# Editing a nanobody against a Runella toxin

The target was a RelE/ParE family toxin of a type II toxin-antitoxin system from Runella.

Target sequence: MAKARLTKEAREDLENIFFELSEYSDAYAKDWTDDFFHQMELLEKFPHLGKIVAKMQMKSLREILVGKYNVTYAVSEEDILVLAIRHSSLK

Starting nanobody, numbered sequentially along the chain: QVQLQESGGGLVQAGGSLRLSCAVSGITASDYNMYWYRQAPGKQRELVAIIFTGDITLYADSAKGRFTISRDNTKNTVYLQMDNLKPEDTAVYYCNAYRDSRDYWGQGTQVTVSS

Here is the predicted structure of the unmutated complex.
């Protein structure tokens, strides 16, 4: 079974998102992060669920949507590494 | 039935340390996102620290570098280690468990930091 990990950058993204959302609504911030971790559990079972963004050799860069945020992750030999979490309106 | 019981609060001088405990029963703490909040008199309740189901931790700016959240799954207990305490840290500290709209709160433990 794959195990999902976050890079330092992705962890900082998660932190920034949580506190930004919590300024609006604690309940919404909690619900969003709960959904995020539910999606991480799902990716551990099904690493290839996200749409392909780039593919190179035995690796693929993939993306899922959690609320309005794109979660970019790499899959290599069933290992999952979350690279970035960005609002879908950003490039 | 679900119960979150905070302990470890008390009176401490500025610069001191305390470790808060949140003993959890009725649920498995590692299945929940676990939070520490605090509320000082006349202020809104504010987040202090989070430990998520994957053991990823986040801290409010006021806590970074001084407080550490952790979880002991063998004791079903969440901790908040508070170092270099300041009078501004005086508050009631609450443990909270959240998952799938299930929202459980402890009764709180008083932390008082004297100058």
């Amino acid at each position: 079974m794959a195990k999902a990990r976050l890079t330092k950058e992705a962890r900082e993204d998660l932190e920034n998102i949580f506190f930004e959302l919590s300024e609006y609504s604690d309940a919404y911030a909690k619900d969003w992060t709960d959904d995020f971790f539910h999606q991480m559990e799902l990716l551990e079972k099904f690493p290839h669920l996200g749409k392909i963004v780039a593919k190179m050799q035995m690796k693929s860069l993939r993306e899922i949507l959690v609320g309005k945020y794109n979660v970019t992750y790499a899959v290599s030999e069933e290992d999952i590494l979350v690279l970035a979490i960005r609002h879908s309106s950003l490039k | 039935q679900v119960q979150l019981q905070e302990s470890g609060g008390g009176l401490v001088q500025a610069g001191g340390s305390l470790r808060l405990s949140c003993a959890v029963s009725g649920i498995t703490a590692s299945d929940y996102n676990m939070y520490w909040y605090r509320q000082a008199p006349g202020k809104q309740r504010e987040l202090v620290a989070i430990i998520f189901t994957g053991d990823i931790t986040l801290y409010a700016d006021s806590a970074k570098g001084r407080f550490t959240i952790s979880r002991d799954n063998t004791k079903n207990t969440v901790y908040l280690q508070m170092d270099n305490l300041k009078p501004e840290d005086t508050a009631v500290y609450y443990c909270n468990a959240y998952r799938d709209s299930r929202d459980y709160w402890g009764q709180g433990t008083q932390v008082t930091v004297s100058s």

All structures and changes in binding described here were computed, and none was confirmed by measurement.

## 1. Y35F

The binder's Tyr35, in CDR1, lay against the target's Phe18 and Lys30. With Y35F, the complex was predicted to be more stable, and this mutant became the working design. Phe35 kept both contacts, and the binder's Tyr37 gained a hydrogen bond to the target's Asp26. Removing the hydroxyl probably suited a site lined by an aromatic ring and a lysine's hydrocarbon stem.

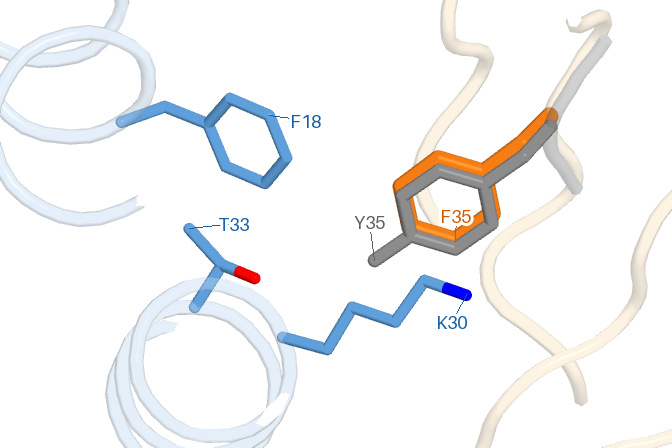
Y35F beside the target's Phe18, Lys30 and Thr33, with the old side chain gray, the new one orange and target residues blue. Only one of the repeated predictions is pictured each time, with dashes for its possible hydrogen bonds; the text follows the consensus of the predictions, so the two can differ.

## 2. I50V and L58F

In the binder's CDR2, Ile50 touched the target's Phe18, and Leu58 touched its Leu14 and Glu15. Together, I50V and L58F improved predicted binding, and both entered the working design. Val50 still met Phe18, while Phe58 extended its reach to the target's Arg11, Phe18 and Phe19. The binder's Phe52 also gained Phe18, though its Ala60 lost Phe19. The ring plausibly covered this helix better, but this mutant alone could not apportion credit.

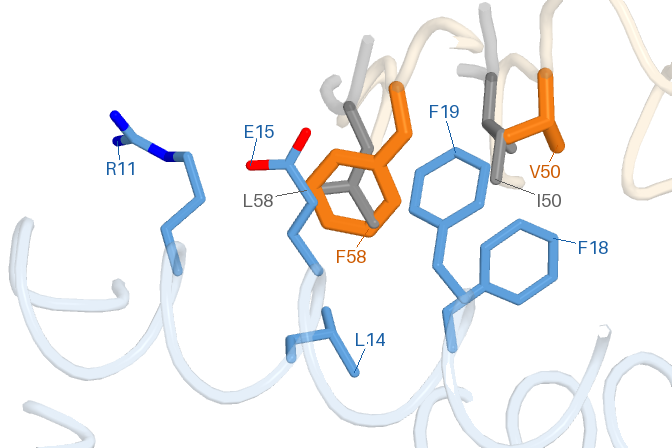
L58F and I50V with the target's Arg11, Leu14, Glu15, Phe18 and Phe19.

## 3. Y59W

The binder's Tyr59, in CDR2, only grazed the target's Glu15 and Phe19. When Y59W was modeled, the complex was destabilized, so Tyr59 stayed. Tryptophan was equally peripheral, and the contacts did not explain the decline.

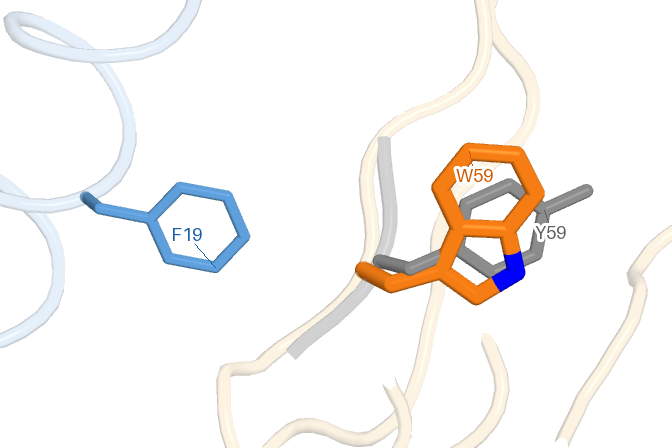
Y59W near the target's Phe19.

## 4. F58T

The binder's Phe58 spanned the target's Arg11, Leu14, Glu15, Phe18 and Phe19. Against F58T, the working design remained the better predicted binder. Thr58 reached only Glu15 and Phe19. The binder's Phe52 picked up Leu14, but its Tyr37 lost the bond to the target's Asp26. Threonine was probably too small and polar to replace the ring.

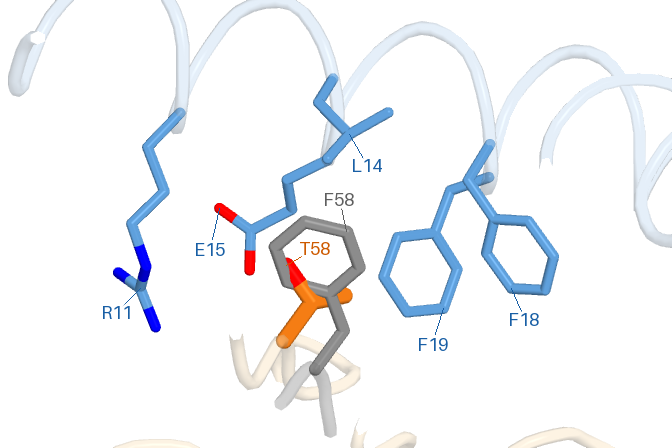
F58T with the target's Arg11, Leu14, Glu15, Phe18 and Phe19.

## 5. D103Y

The binder's Asp103, in CDR3, formed a salt bridge with the target's Lys30. In silico, the D103Y mutant's affinity declined, and the edit was dropped. Tyr103 made no lasting contact with the target. Either the missing charge or the added bulk could have been responsible.

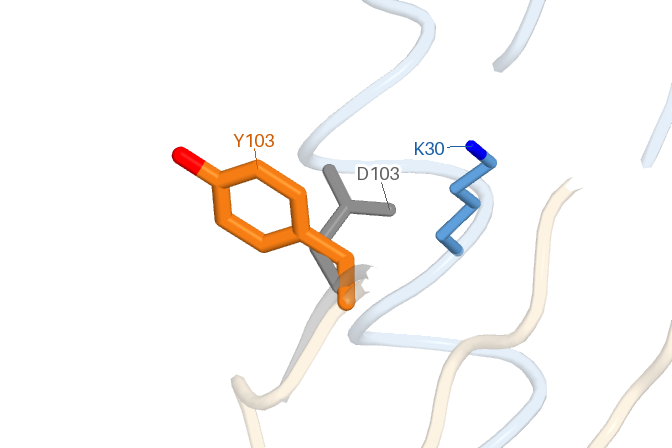
D103Y near the target's Lys30.

## 6. R99G

The binder's Arg99, in CDR3, formed salt bridges with the target's Asp34 and Glu41, and both leaned on and hydrogen-bonded to its His38. With R99G introduced, predicted binding stayed about the same, and the working design kept arginine. Gly99 merely brushed Asp34. The salt bridges may have added little net benefit, since pairing charges means stripping water from them.

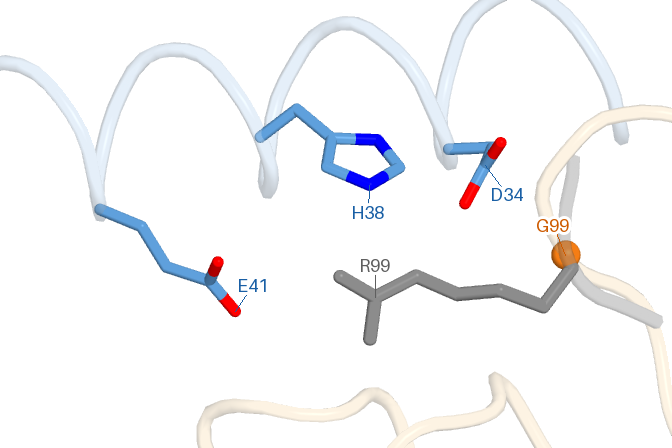
R99G with the target's Asp34, His38 and Glu41.

## 7. V50M

The binder's Val50 rested against the target's Phe18. Once the binder acquired V50M, the modeled complex was less stable, so valine stayed. Met50 reached both Phe18 and Phe19, but the binder's Phe58 lost Phe19. Its Arg99 also stopped leaning on the target's His38, and its Asp103 lost the salt bridge. The longer side chain may have crowded a better-fitting neighbor.

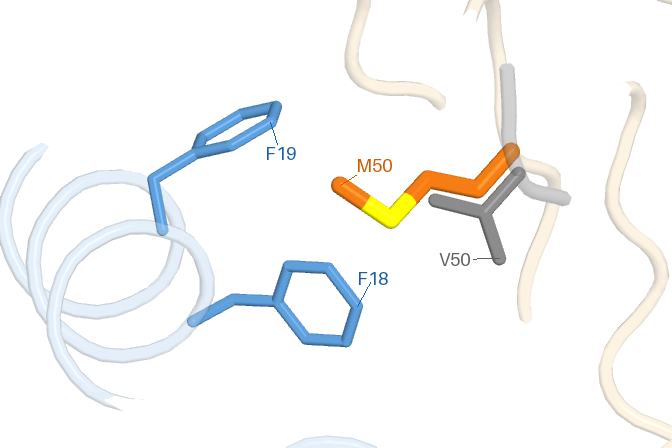
V50M with the target's Phe18 and Phe19.

## 8. V50Y and R99N

Val50 of the binder touched the target's Phe18, while Arg99 engaged its Asp34, His38 and Glu41. The combination of V50Y and R99N greatly worsened predicted binding and was discarded. The mutant could not be placed reliably on the target, so its contacts were unknown. Crowding by Tyr50 would fit the methionine result, but neither edit was tested alone.

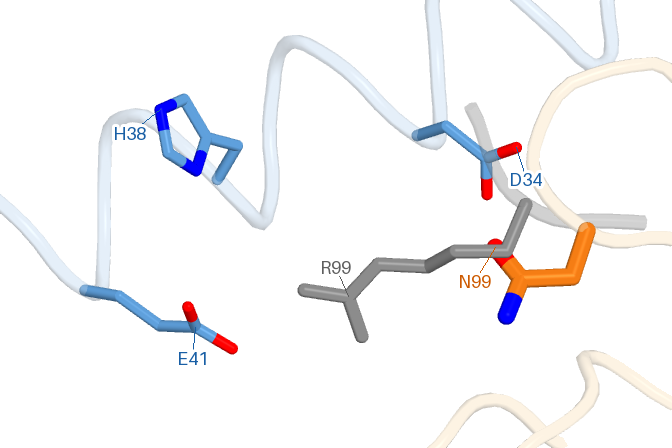
R99N, one of the two edits, with the target's Asp34, His38 and Glu41.

## 9. D103S

This edit returned to the binder's Asp103, the partner of the target's Lys30. When D103S was modeled, the complex was essentially as stable as before, and the working design was unchanged. Like tyrosine, serine made no persistent target contact. The salt bridge therefore seemed dispensable, and the cost of D103Y more likely came from tyrosine itself.

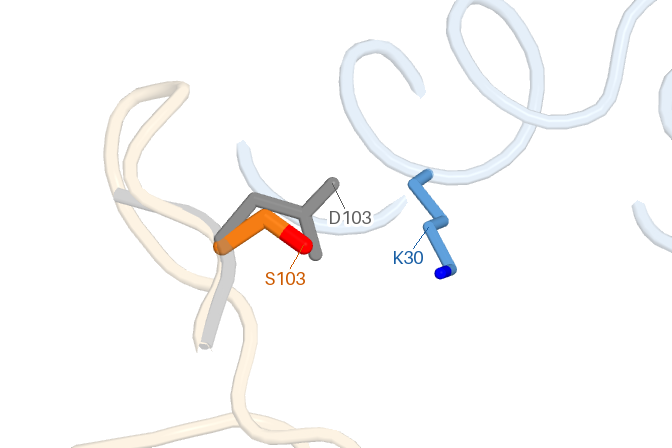
D103S near the target's Lys30.

## 10. N96Y and R99Q

In the binder's CDR3, Asn96 hydrogen-bonded to the target's Lys30, and Arg99 engaged its Asp34, His38 and Glu41. With N96Y and R99Q, the working design was predicted to be the better binder by far, and it stayed.

Tyr96 lay against Lys30 without the hydrogen bond, and Gln99 only skimmed Asp34 and His38. The binder's Asn33 gained a bond to Asp34, but its Phe35 lost the target's Phe18, and its Tyr37 and Asp103 lost contacts with Lys30. A ring at 96 may have disturbed the arrangement around that lysine, although its effect was not isolated.

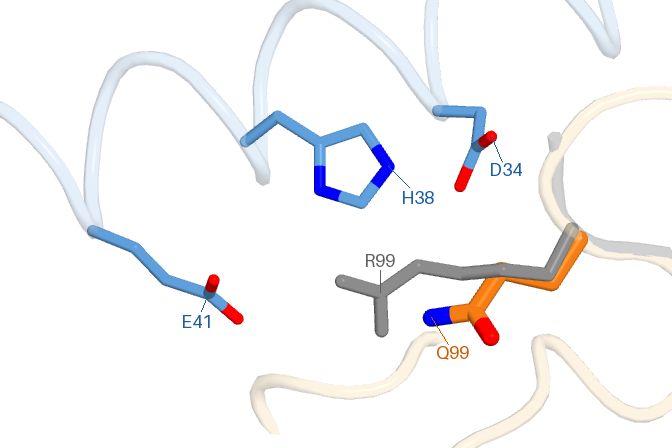
R99Q, one of the two edits, with the target's Asp34, His38 and Glu41.

## 11. F35W and R99L

The binder's Phe35 touched the target's Phe18 and Lys30, and Arg99 reached its Asp34, His38 and Glu41. The computed affinity of the F35W and R99L mutant fell sharply, and neither edit was kept. Trp35 retained both partners, while Leu99 had no stable contact. The binder's Phe52 lost Phe18, and its Asp100 moved off Asp34, losing a backbone hydrogen bond. An oversized ring could have displaced neighbors, but leucine might also have contributed.

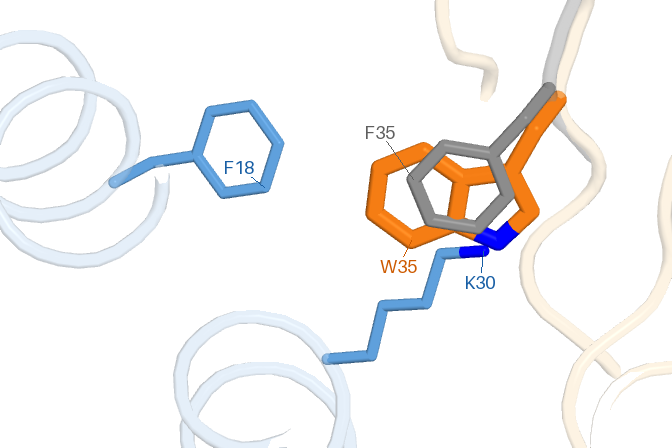
F35W, one of the two edits, with the target's Phe18 and Lys30.

## 12. F58A

The binder's Phe58 covered the target helix from Arg11 to Phe19. Introducing F58A weakened predicted binding, so the ring stayed. Ala58 touched only the target's Glu15. The binder's Phe52, Ala60 and Tyr59 backbone gained contacts with the target's Leu14, Phe19 and Glu15, respectively, while its Arg99 no longer leaned on His38. The neighbors apparently could not make up for the lost nonpolar surface.

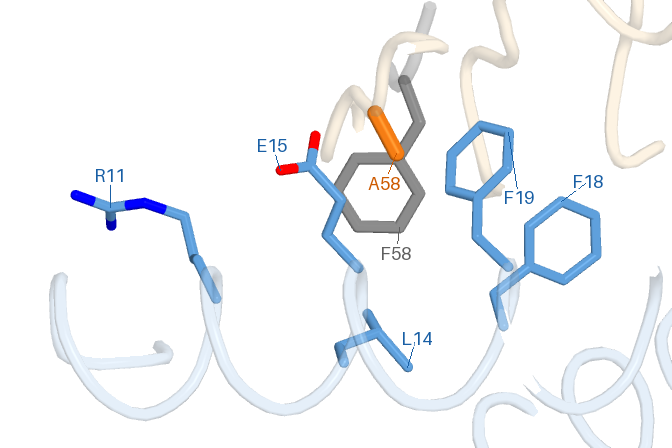
F58A with the target's Arg11, Leu14, Glu15, Phe18 and Phe19.

## 13. F58Y

This edit added a hydroxyl to the binder's Phe58, whose partners included the target's Leu14, Phe18 and Phe19. With F58Y, the complex was predicted to be much less stable, and the edit was rejected. Tyr58 kept only the target's Glu15 and Phe18. The binder's Leu47 lost Phe19, and its Arg99 stopped resting on His38. The hydroxyl probably found neither room nor a hydrogen-bond partner, forcing the ring aside.

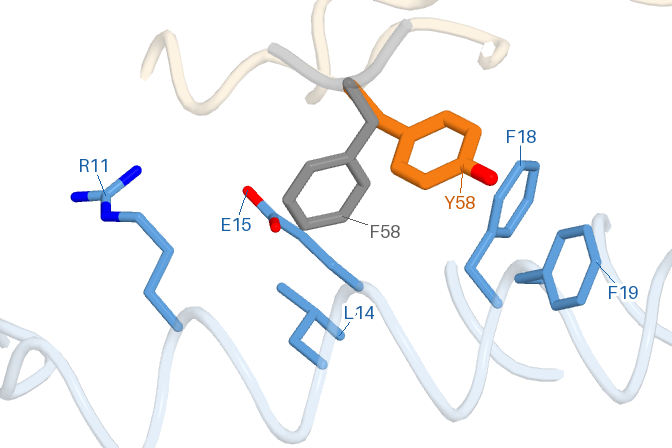
F58Y with the target's Arg11, Leu14, Glu15, Phe18 and Phe19.

## 14. F58L

Here the starting leucine replaced the binder's Phe58, which touched the target's Arg11, Leu14, Glu15, Phe18 and Phe19. F58L worsened predicted binding and was not kept. Leu58 met only Glu15 and Phe18. The binder's Ala60 regained Phe19, while its Phe52 lost Phe18. Because Val50 remained, this reversal isolated a benefit of phenylalanine, probably its broad, flat surface.

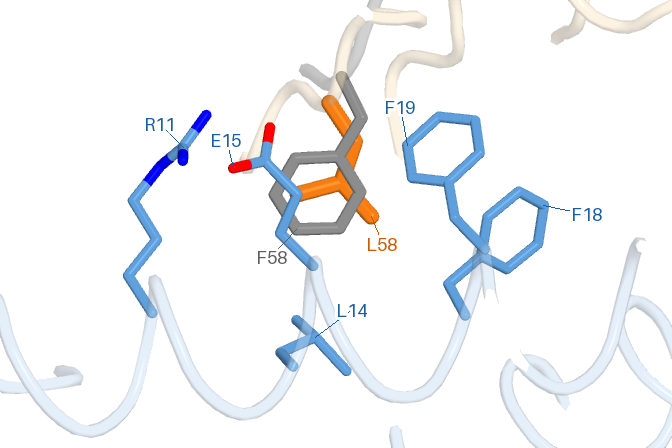
F58L with the target's Arg11, Leu14, Glu15, Phe18 and Phe19.

## 15. F58L and Y98G

The binder's Phe58 spanned the target's Arg11 to Phe19. Its Tyr98, in CDR3, lay against the target's Lys30 and Asp31 and hydrogen-bonded to the latter. When F58L and Y98G were modeled together, the complex was strongly destabilized, and both were dropped.

Leu58 touched the target's Leu14, Glu15 and Phe18, while Gly98 held no contact. The binder's Tyr59 and Ala60 gained contacts, but its Tyr37, Ile56 and Arg99 each lost some. The decline exceeded that of F58L alone, suggesting that Tyr98 mattered, through its contacts or by steadying the loop.

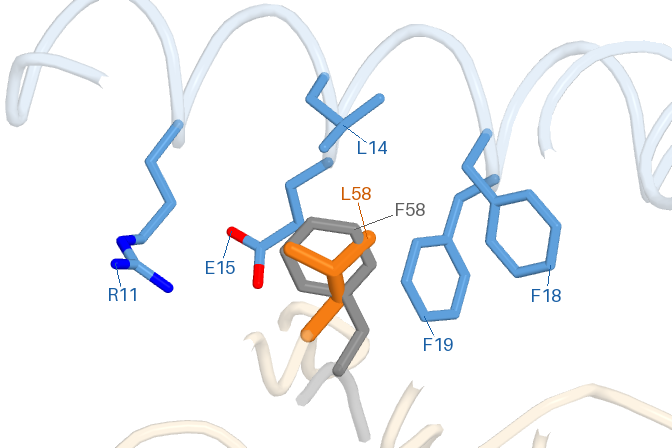
F58L, one of the two edits, with the target's Arg11, Leu14, Glu15, Phe18 and Phe19.

## 16. D100M

The binder's Asp100, in CDR3, hydrogen-bonded to the target's His38 and, through the backbone, to Asp34, despite their like charges. With D100M, the working design remained the better predicted binder. Met100 kept the backbone bond but lost His38, as did the binder's Arg99. The binder's Asp103 lost its salt bridge, while its Asn33 gained a bond to Asp34. Losing the hold on His38 apparently outweighed any relief from repulsion.

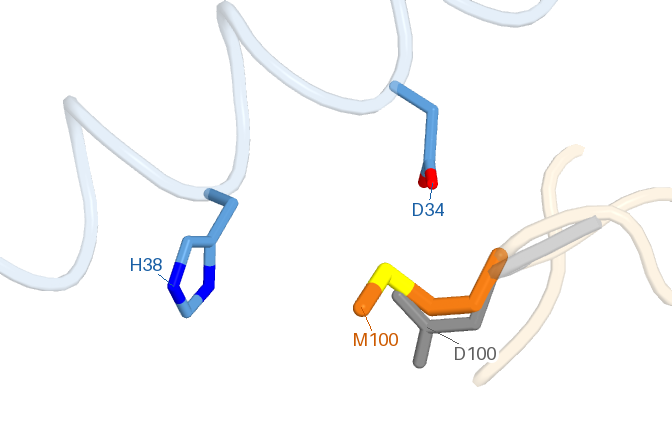
D100M with the target's Asp34 and His38.

## 17. F35I

The binder's Phe35 contacted the target's Phe18 and Lys30. In silico, the F35I mutant's affinity declined, so phenylalanine stayed. Ile35 retained only Lys30. The binder's Tyr37 no longer rested on that lysine, though its Asn33 gained a bond to the target's Asp34. Isoleucine probably lacked the reach to bridge both partners.

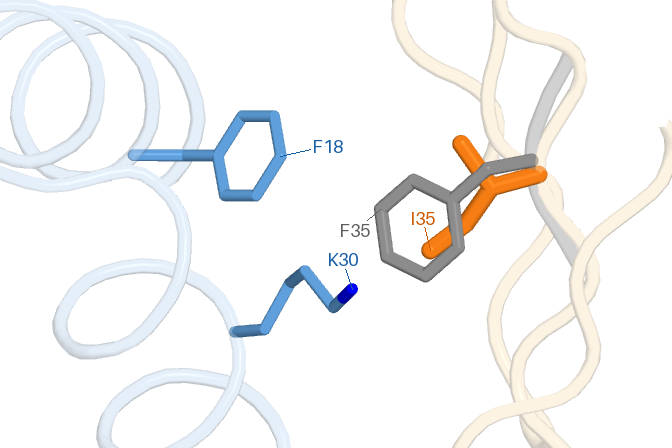
F35I with the target's Phe18 and Lys30.

## 18. R99Y and D100S

The binder's Arg99 and Asp100 both engaged the target's Asp34 and His38, with Arg99 also reaching Glu41. Introducing R99Y and D100S weakened predicted binding greatly, and neither was carried forward. Tyr99 only grazed Asp34, and Ser100 kept just the backbone bond to it. The binder's Asn33 gained a bond to Asp34, and its Asp103 lost the salt bridge. Losing His38 from both positions echoed D100M, but the edits could not be separated.

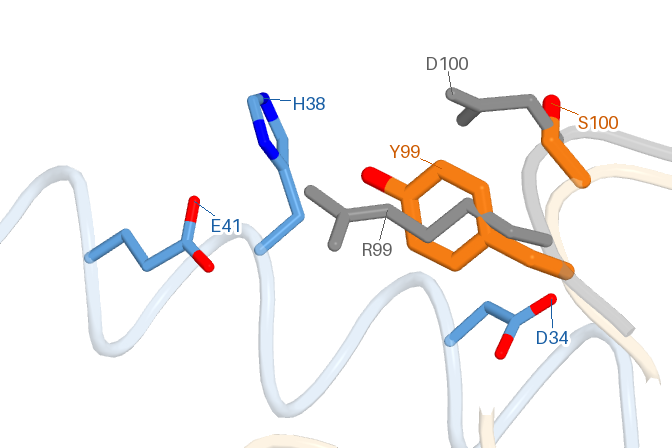
R99Y and D100S with the target's Asp34, His38 and Glu41.

## 19. Y59E

The binder's Tyr59 sat at the fringe of the target's Glu15 and Phe19. With Y59E, the complex was predicted to be about as stable as before, and tyrosine stayed. Glu59 remained just as marginal. This position seemed to offer little to the interface, and the cost of tryptophan remained unexplained.

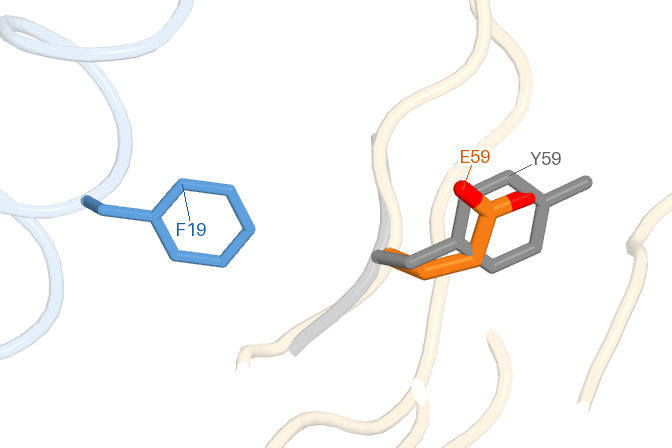
Y59E near the target's Phe19.

## The final design

The best design was mutant 2, carrying Y35F, I50V and L58F. It was predicted to bind far better than the starting nanobody, with a confidently modeled interface.

Final sequence: QVQLQESGGGLVQAGGSLRLSCAVSGITASDYNMFWYRQAPGKQRELVAVIFTGDITFYADSAKGRFTISRDNTKNTVYLQMDNLKPEDTAVYYCNAYRDSRDYWGQGTQVTVSS

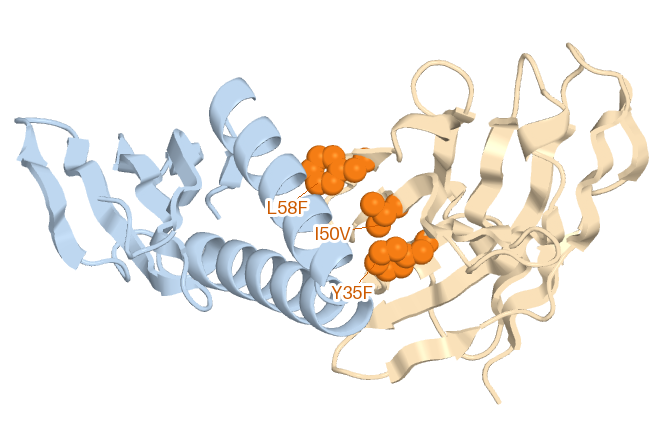
The final complex, with the target pale blue, the binder pale orange and side chains that differ from the start as orange spheres.

## What this target wants

The predictions favored closely fitted nonpolar side chains around the target's Phe18 and Phe19. At binder position 58, phenylalanine beat alanine, threonine, leucine and especially tyrosine. At 35, it beat tyrosine and isoleucine. Position 50 favored compact valine over methionine. The binder's Leu47, Phe52 and Ile56 completed this surface, and its Tyr37 and Lys64 added polar contacts, though none of these was varied.

Along the target's helix from Lys30 to His38, the predictions favored keeping the binder's Asp100 and probably Tyr98, with weaker evidence for Asn96. The salt bridges of its Arg99 and Asp103 were individually expendable, although every double edit involving Arg99 fared much worse.

The things to avoid were a hydroxyl or a smaller side chain at binder positions 35 and 58, extra length at 50, and added aromatic bulk at 59 and 103. Large rings at 35 (tryptophan), 50 and 96 were also suspect, but were tried only alongside other edits.